Mutations in a minibinder against a bacterial HEAT repeat protein

The target was a bacterial HEAT repeat-containing protein, or possibly one domain of it: METAAIHEHVLRFQSPSSLEHEDVWQKLKPLGALVVPHFLEAYPKFRQARARVSLLFYATGFARISEEAFQLGVLGCKDRASLVRYRACGLLAYSLRPDALPTLHDLLTHTDKKTVEDAVAAMDAIRSGNYHYFIDRSHSGKTFWEVNRGDIPR

The starting minibinder had this sequence: SKFEELLSLVQRYEITSPATIVRLFIGLLLADSDDDDSEEEYNALYSLESKARGKTAEETLAIVKAFE

Folding the sequences together gives this model.
Amino acid sequence: METAAIHEHVLRFQSPSSLEHEDVWQKLKPLGALVVPHFLEAYPKFRQARARVSLLFYATGFARISEEAFQLGVLGCKDRASLVRYRACGLLAYSLRPDALPTLHDLLTHTDKKTVEDAVAAMDAIRSGNYHYFIDRSHSGKTFWEVNRGDIPR
Amino acid sequence: SKFEELLSLVQRYEITSPATIVRLFIGLLLADSDDDDSEEEYNALYSLESKARGKTAEETLAIVKAFE
Repeated sequence: METAAIHEHVLRFQSPSSLEHEDVWQKLKPLGALVVPHFLEAYPKFRQARARVSLLFYATGFARISEEAFQLGVLGCKDRASLVRYRACGLLAYSLRPDALPTLHDLLTHTDKKTVEDAVAAMDAIRSGNYHYFIDRSHSGKTFWEVNRGDIPR
Repeated sequence: SKFEELLSLVQRYEITSPATIVRLFIGLLLADSDDDDSEEEYNALYSLESKARGKTAEETLAIVKAFE
């Protein structure tokens, strides 16, 4: 797929339809991490929170192998939309990168309590080396987060 | 119905991710909303993702169907 075609598909995440967002993703999915630079470029241009949410949602699986995906997570933590911040915290948790901790720490003074809880969970996941803890916040060992195939233990 | 639209897409793309299923369902439920940063959307998403954690795609479909 040509670079111009990738860009045109990414712009379709601005559609109000979540079904169209999935249709777009299904076309981009075979490119793997090669889509992520395009998501990062699009992020500041997307005015609708639902569009930015899709960039973070679909980029999460690349957080450990793509520097651009990590950067997108850092940007998303500063987003005005709570759902974007939630997805960004998840992406940073999945990255397991300790250099995300300063960004997450800055969220601890946020006025939205859900954002603070999301940031605490992401920091816990990173410090523990276990991305499932972003979802399994009680550390039960019974709740798993499958982002990529093979993420669920045995 | 919203569930039937979701099921059609899940079958077409062989979607197995509970998070994707929940996200698509919430988007269908709130498709007519003009609210870009809805607390209602966030709360519904958070509630359903919490219930779907650790579930199969089939179990997740049952959860979102019951929510509707």

Nothing here was measured; all structures and binding outcomes were computational predictions.

The first round changed the binder's threonine 20 to histidine and aspartate 36 to methionine. With these mutations, the binder was predicted to grip the target worse. In the second helix, His20 still lay against the target's Phe57 and added a hydrogen bond to its Glu22. In the following loop, Asp36 had bonded to the target's backbone at Ala49 and Arg50 and formed a salt bridge with its Arg80, whereas methionine only grazed Ala49. That loss was the likelier cause, though the mutations came together. The start remained the running best.

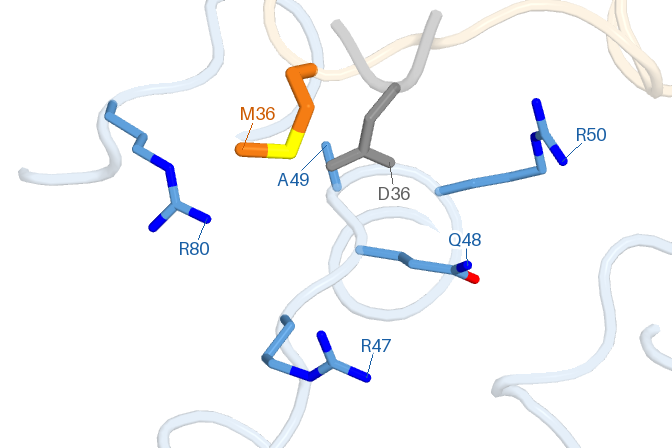
Aspartate 36 to methionine near the target's Ala49, Arg50 and Arg80, with the old side chain gray, the new one orange and target residues blue. Here and below, any dashes link polar atoms that lie close in one sampled model; the text goes by what most predictions agree on, which may be fewer bonds.

Next, in the same loop, came aspartate 37 to tyrosine. Owing to this mutation, the modelled complex weakened greatly. Asp37 had rested on the target's Ala81 and hydrogen-bonded to the backbone of its Ser82. The variant could not be placed reliably, so crowding by the large ring was only a possible explanation.

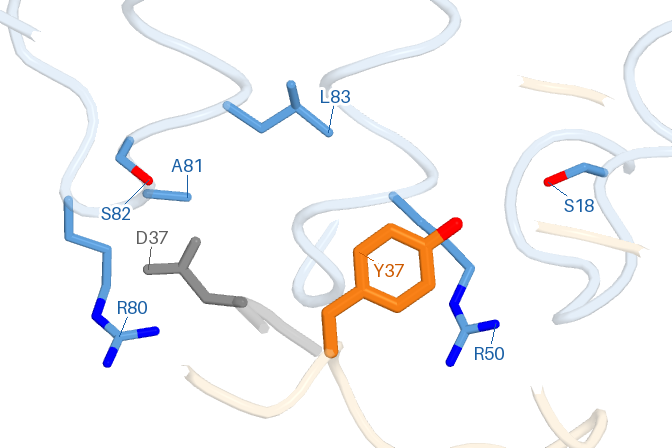
Aspartate 37 to tyrosine, with the target's Ala81, Ser82 and Leu83.

In the binder's third helix, glutamate 49 to phenylalanine was a large loss for predicted binding. Glutamate had made a hydrogen bond to the target's Tyr86 and a salt bridge with its Arg87. No trustworthy arrangement emerged for the variant, but a phenyl ring could have supplied neither interaction.

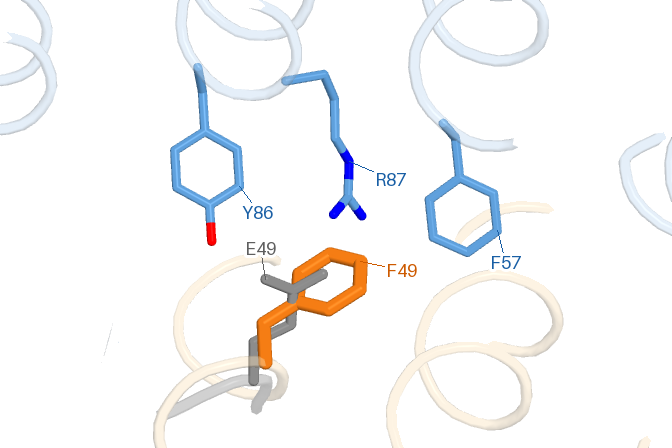
Glutamate 49 to phenylalanine, laid onto the earlier design's pose beside the target's Tyr86 and Arg87.

One turn earlier in that helix came leucine 45 to asparagine, under which computed binding was preserved. Leucine had only brushed the target's Leu83 and Arg87; asparagine settled against the former and hydrogen-bonded to the latter. The added contacts brought no clear advantage, and leucine stayed.

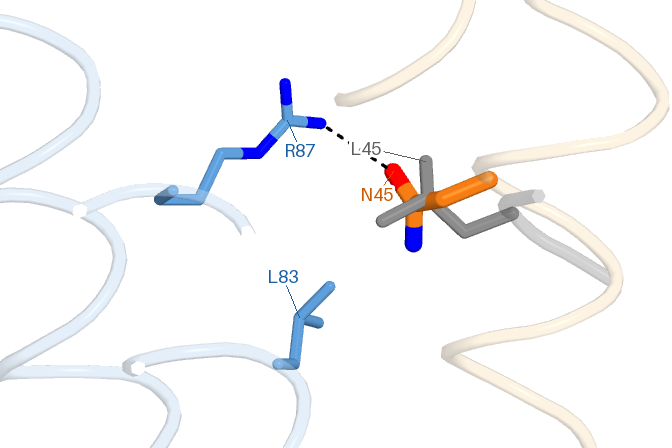
Leucine 45 to asparagine, with the target's Leu83 and Arg87.

The fifth round combined aspartate 37 to proline with leucine 45 to serine. This variant was predicted to associate far less readily than the running best. Its placement was too uncertain to read contacts from. Proline may have distorted the binder's loop, but its effect could not be separated from that of serine.

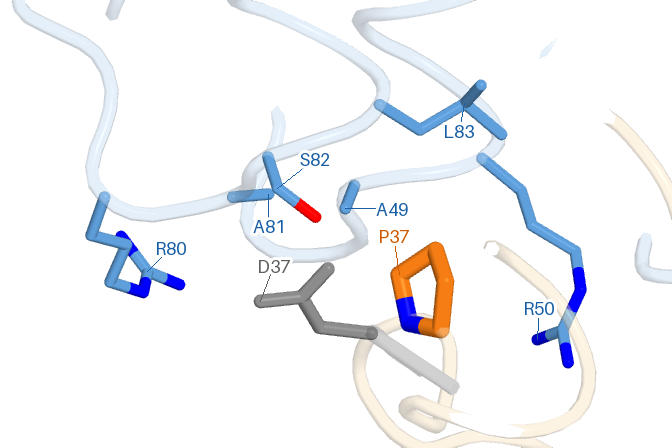
Aspartate 37 to proline, with the target's Arg80, Ala81 and Ser82.

Glutamate 49 to aspartate came out far behind the running best in the prediction. The shorter side chain kept the hydrogen bond to the target's Tyr86 but lost the salt bridge with its Arg87, and contacts elsewhere with its Glu22 and Ser82 also slipped. Negative charge alone apparently did not suffice without glutamate's reach.

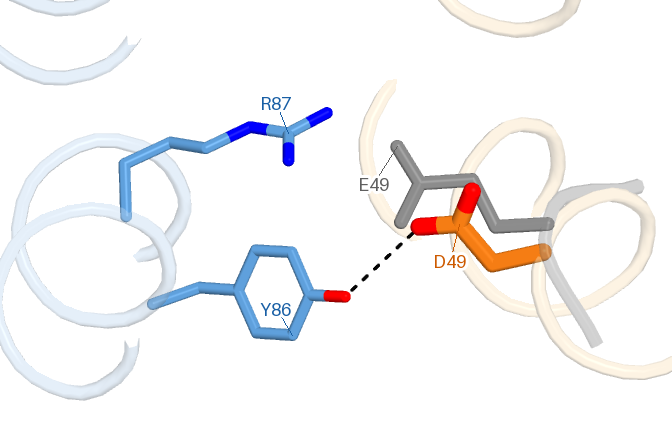
Glutamate 49 to aspartate, beside the target's Tyr86 and Arg87.

With aspartate 37 to tryptophan, the binder was expected to grip the target far worse. There was no dependable structure to explain why, but the resemblance to the tyrosine result suggested that this loop position tolerated bulky rings poorly.

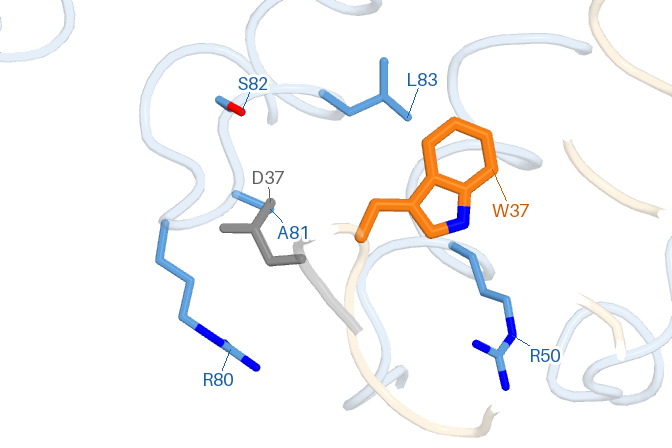
Aspartate 37 to tryptophan, near the target's Ala81, Ser82 and Leu83.

The eighth round changed aspartate 36 to threonine, and the computed complex weakened as a result. Threonine merely skimmed the target's Gln48, Ala49 and Arg80, giving up aspartate's backbone hydrogen bonds and salt bridge. As the methionine variant had hinted, a small acidic group seemed to suit this arginine-flanked stretch of target backbone.

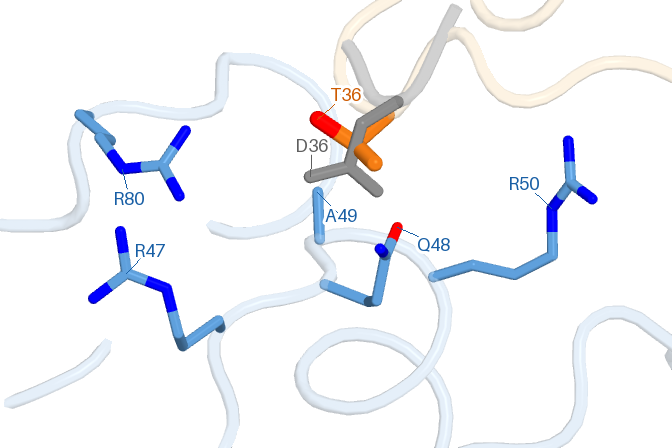
Aspartate 36 to threonine, with the target's Gln48, Ala49 and Arg80.

Alanine 19 to valine, together with glutamate 41 to valine, was a heavy loss for modelled binding. In the second helix, Val19 pressed on the target's Phe57, which alanine had hardly reached. In the third, Val41 lost glutamate's salt bridge with the target's Arg50 and most of its contact with Leu83. Several other contacts shifted, so the missing charge was a plausible but unproven cause.

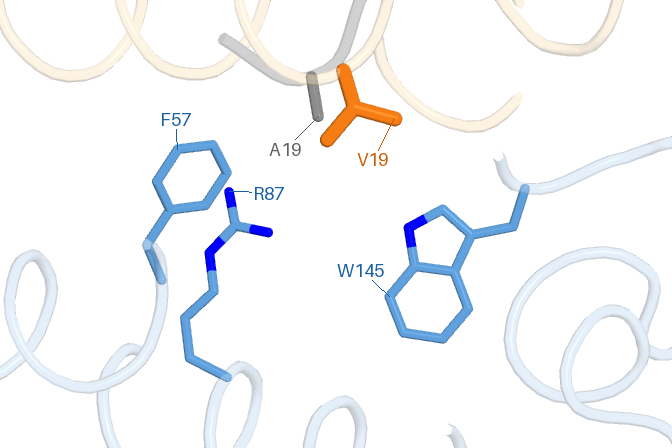
Alanine 19 to valine, with the target's Phe57, Arg87 and Trp145.

The tenth round, still working from the start, changed leucine 30 to tyrosine in the second helix. Predicted binding was greatly improved. Leucine had scarcely met the target's Arg50, while Tyr30 hydrogen-bonded to it through the binder's backbone. The ring may have helped position that backbone, though the contacts did not fully explain so large a gain. This became the running best.

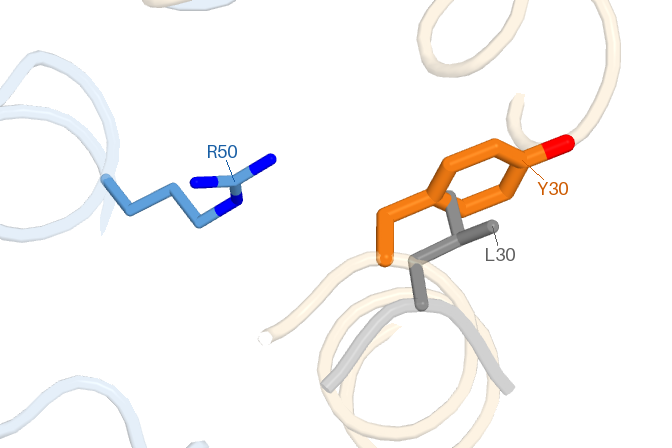
Leucine 30 to tyrosine, beside the target's Arg50.

Then came glutamate 41 to tyrosine with tyrosine 42 to isoleucine, a variant expected to associate far less readily than the running best. Tyr41 leaned on the target's Leu83 but offered no salt bridge to its Arg50. The binder's Tyr42 had spanned the target's Ser82, Leu83, Tyr86 and Lys114 and hydrogen-bonded to its Asp118; isoleucine retained only Lys114. Either loss could have mattered.

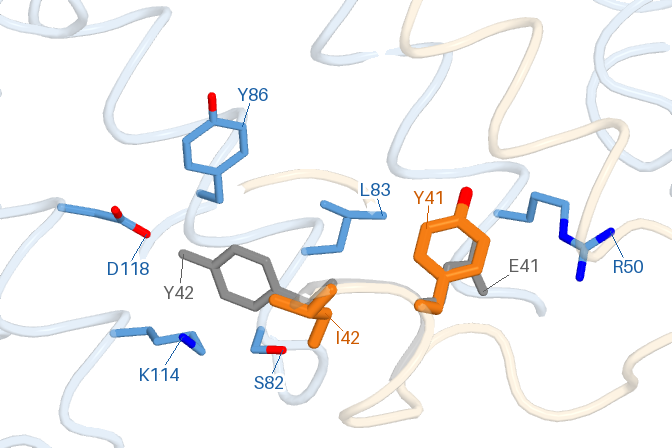
Glutamate 41 to tyrosine and tyrosine 42 to isoleucine, among the target's Arg50, Leu83, Lys114 and Asp118.

Arginine 23 to histidine, in the second helix, came out ahead of the running best in the calculation. Arginine had hydrogen-bonded to the target's His21 and Ser54 and lain against its Phe57. Histidine dropped the His21 bond, kept the others and nestled closer to Ser54. A compact ring perhaps fitted better than a long, flexible, charged chain. His23 was carried forward with Tyr30.

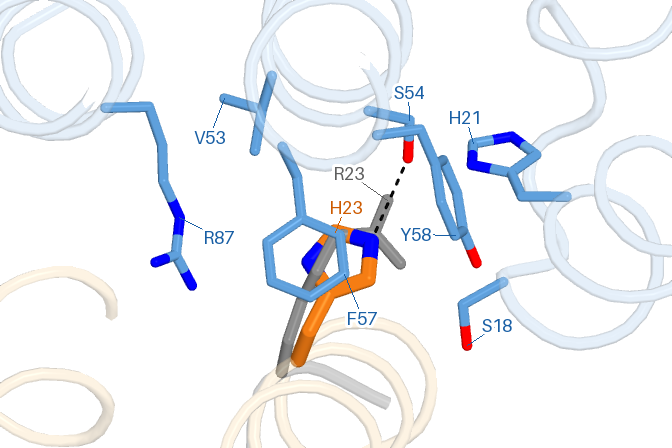
Arginine 23 to histidine, with the target's His21, Ser54 and Phe57.

With tyrosine 46 to threonine and arginine 53 to phenylalanine, the binder was predicted to grip better. Thr46, in the third helix, touched the target's Tyr86 as tyrosine had. In the loop beyond, Arg53 had contacted the target's Ile135 and Thr143, bonding to the backbone of Ile135. Phe53 instead lay against Ile135 and Trp145, plausibly a good nonpolar match, and the binder's Gly54 gained a backbone-to-backbone hydrogen bond with the target's Phe144. Meanwhile, the binder's Thr20 left the target's Phe57, and its Asp36 lost the Arg80 salt bridge. Both mutations were kept, with neither earning sole credit.

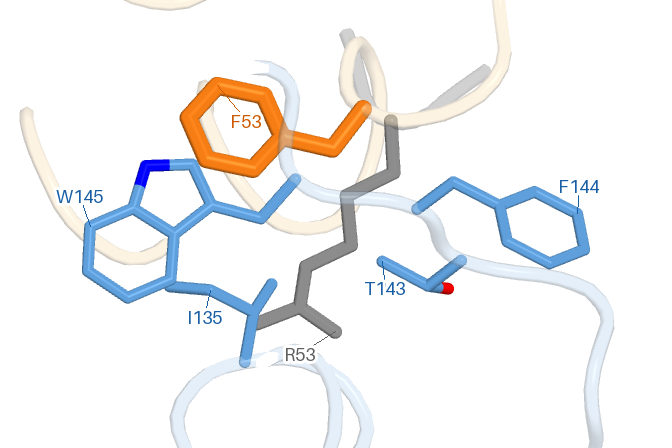
Arginine 53 to phenylalanine, with the target's Ile135, Thr143, Phe144 and Trp145.

After aspartate 37 to alanine, the modelled complex held about as well as before. Alanine gave up the target's Ala81 and the hydrogen bonds to its Ser82 and touched its Leu83, while the binder's Asp36 gained a salt bridge with the target's Arg50. The earlier trouble at position 37 thus probably reflected size or shape more than lost bonds, although the surrounding design had changed. Aspartate stayed.

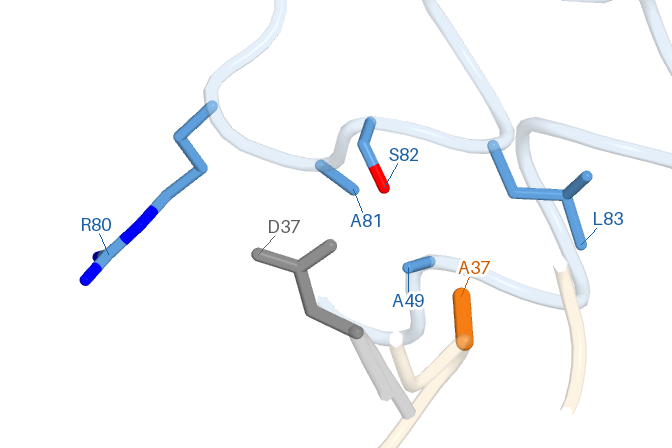
Aspartate 37 to alanine, with the target's Ala81, Ser82 and Leu83.

In the first helix, tyrosine 13 to glutamine was neutral for predicted binding. Glutamine maintained the hydrogen bond to the target's Asp23 and the contact with its Gln26, though not with its Glu22. The ring appeared dispensable, but the running best was unchanged.

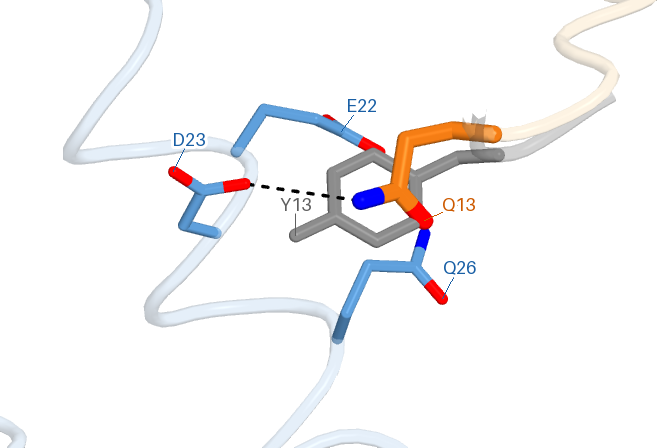
Tyrosine 13 to glutamine, beside the target's Glu22, Asp23 and Gln26.

Under histidine 23 to tryptophan and phenylalanine 53 to tyrosine, computed binding was impaired. Trp23 kept histidine's partners and also reached the target's Arg50, Val53 and Leu83. Tyr53 added a hydrogen bond to the target's His132 and contact with its Asp136. However, the binder's Asp35 and Asp36 lost their hold on Arg50. Tryptophan may have disturbed that arginine, though neither mutation was tried alone. Both were dropped.

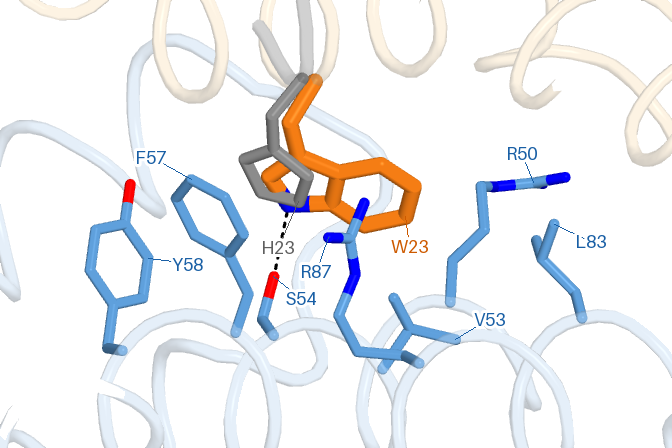
Histidine 23 to tryptophan, among the target's Arg50, Val53, Ser54 and Phe57.

The best design overall therefore carried His23, Tyr30, Thr46 and Phe53, and was predicted to bind far better than the start, with a confidently modelled interface: SKFEELLSLVQRYEITSPATIVHLFIGLLYADSDDDDSEEEYNALTSLESKAFGKTAEETLAIVKAFE

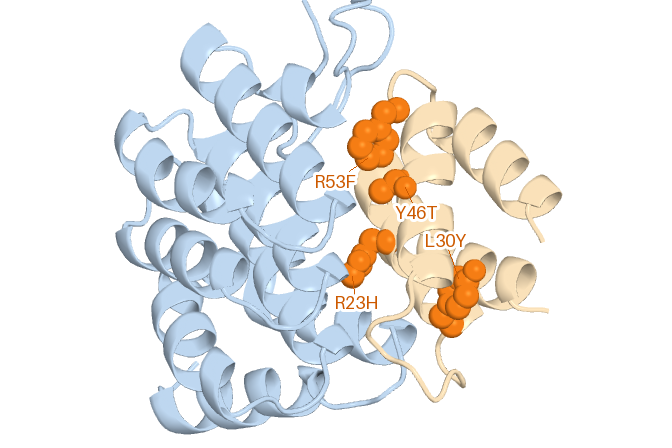
The whole final complex, with the target pale blue, the binder pale orange and side chains that differ from the start as orange spheres.

So what did this target want? The predictions favored acidic binder residues facing its arginines: aspartate at 36, a full-length glutamate at 49 and, judging from paired mutations, glutamate at 41. They favored tyrosine at 30, histidine at 23 against the target's Ser54 and Phe57, and probably tyrosine at 42. Phenylalanine at 53, on the target's Ile135 and Trp145, was favored in company with threonine at 46. The binder tolerated glutamine at 13, alanine at 37 and asparagine at 45. The predictions argued against large rings, and possibly proline, at 37, against shortening Glu49 or removing the key acids, and against enlarging 23 and 53 together, even though those larger side chains touched more of the target.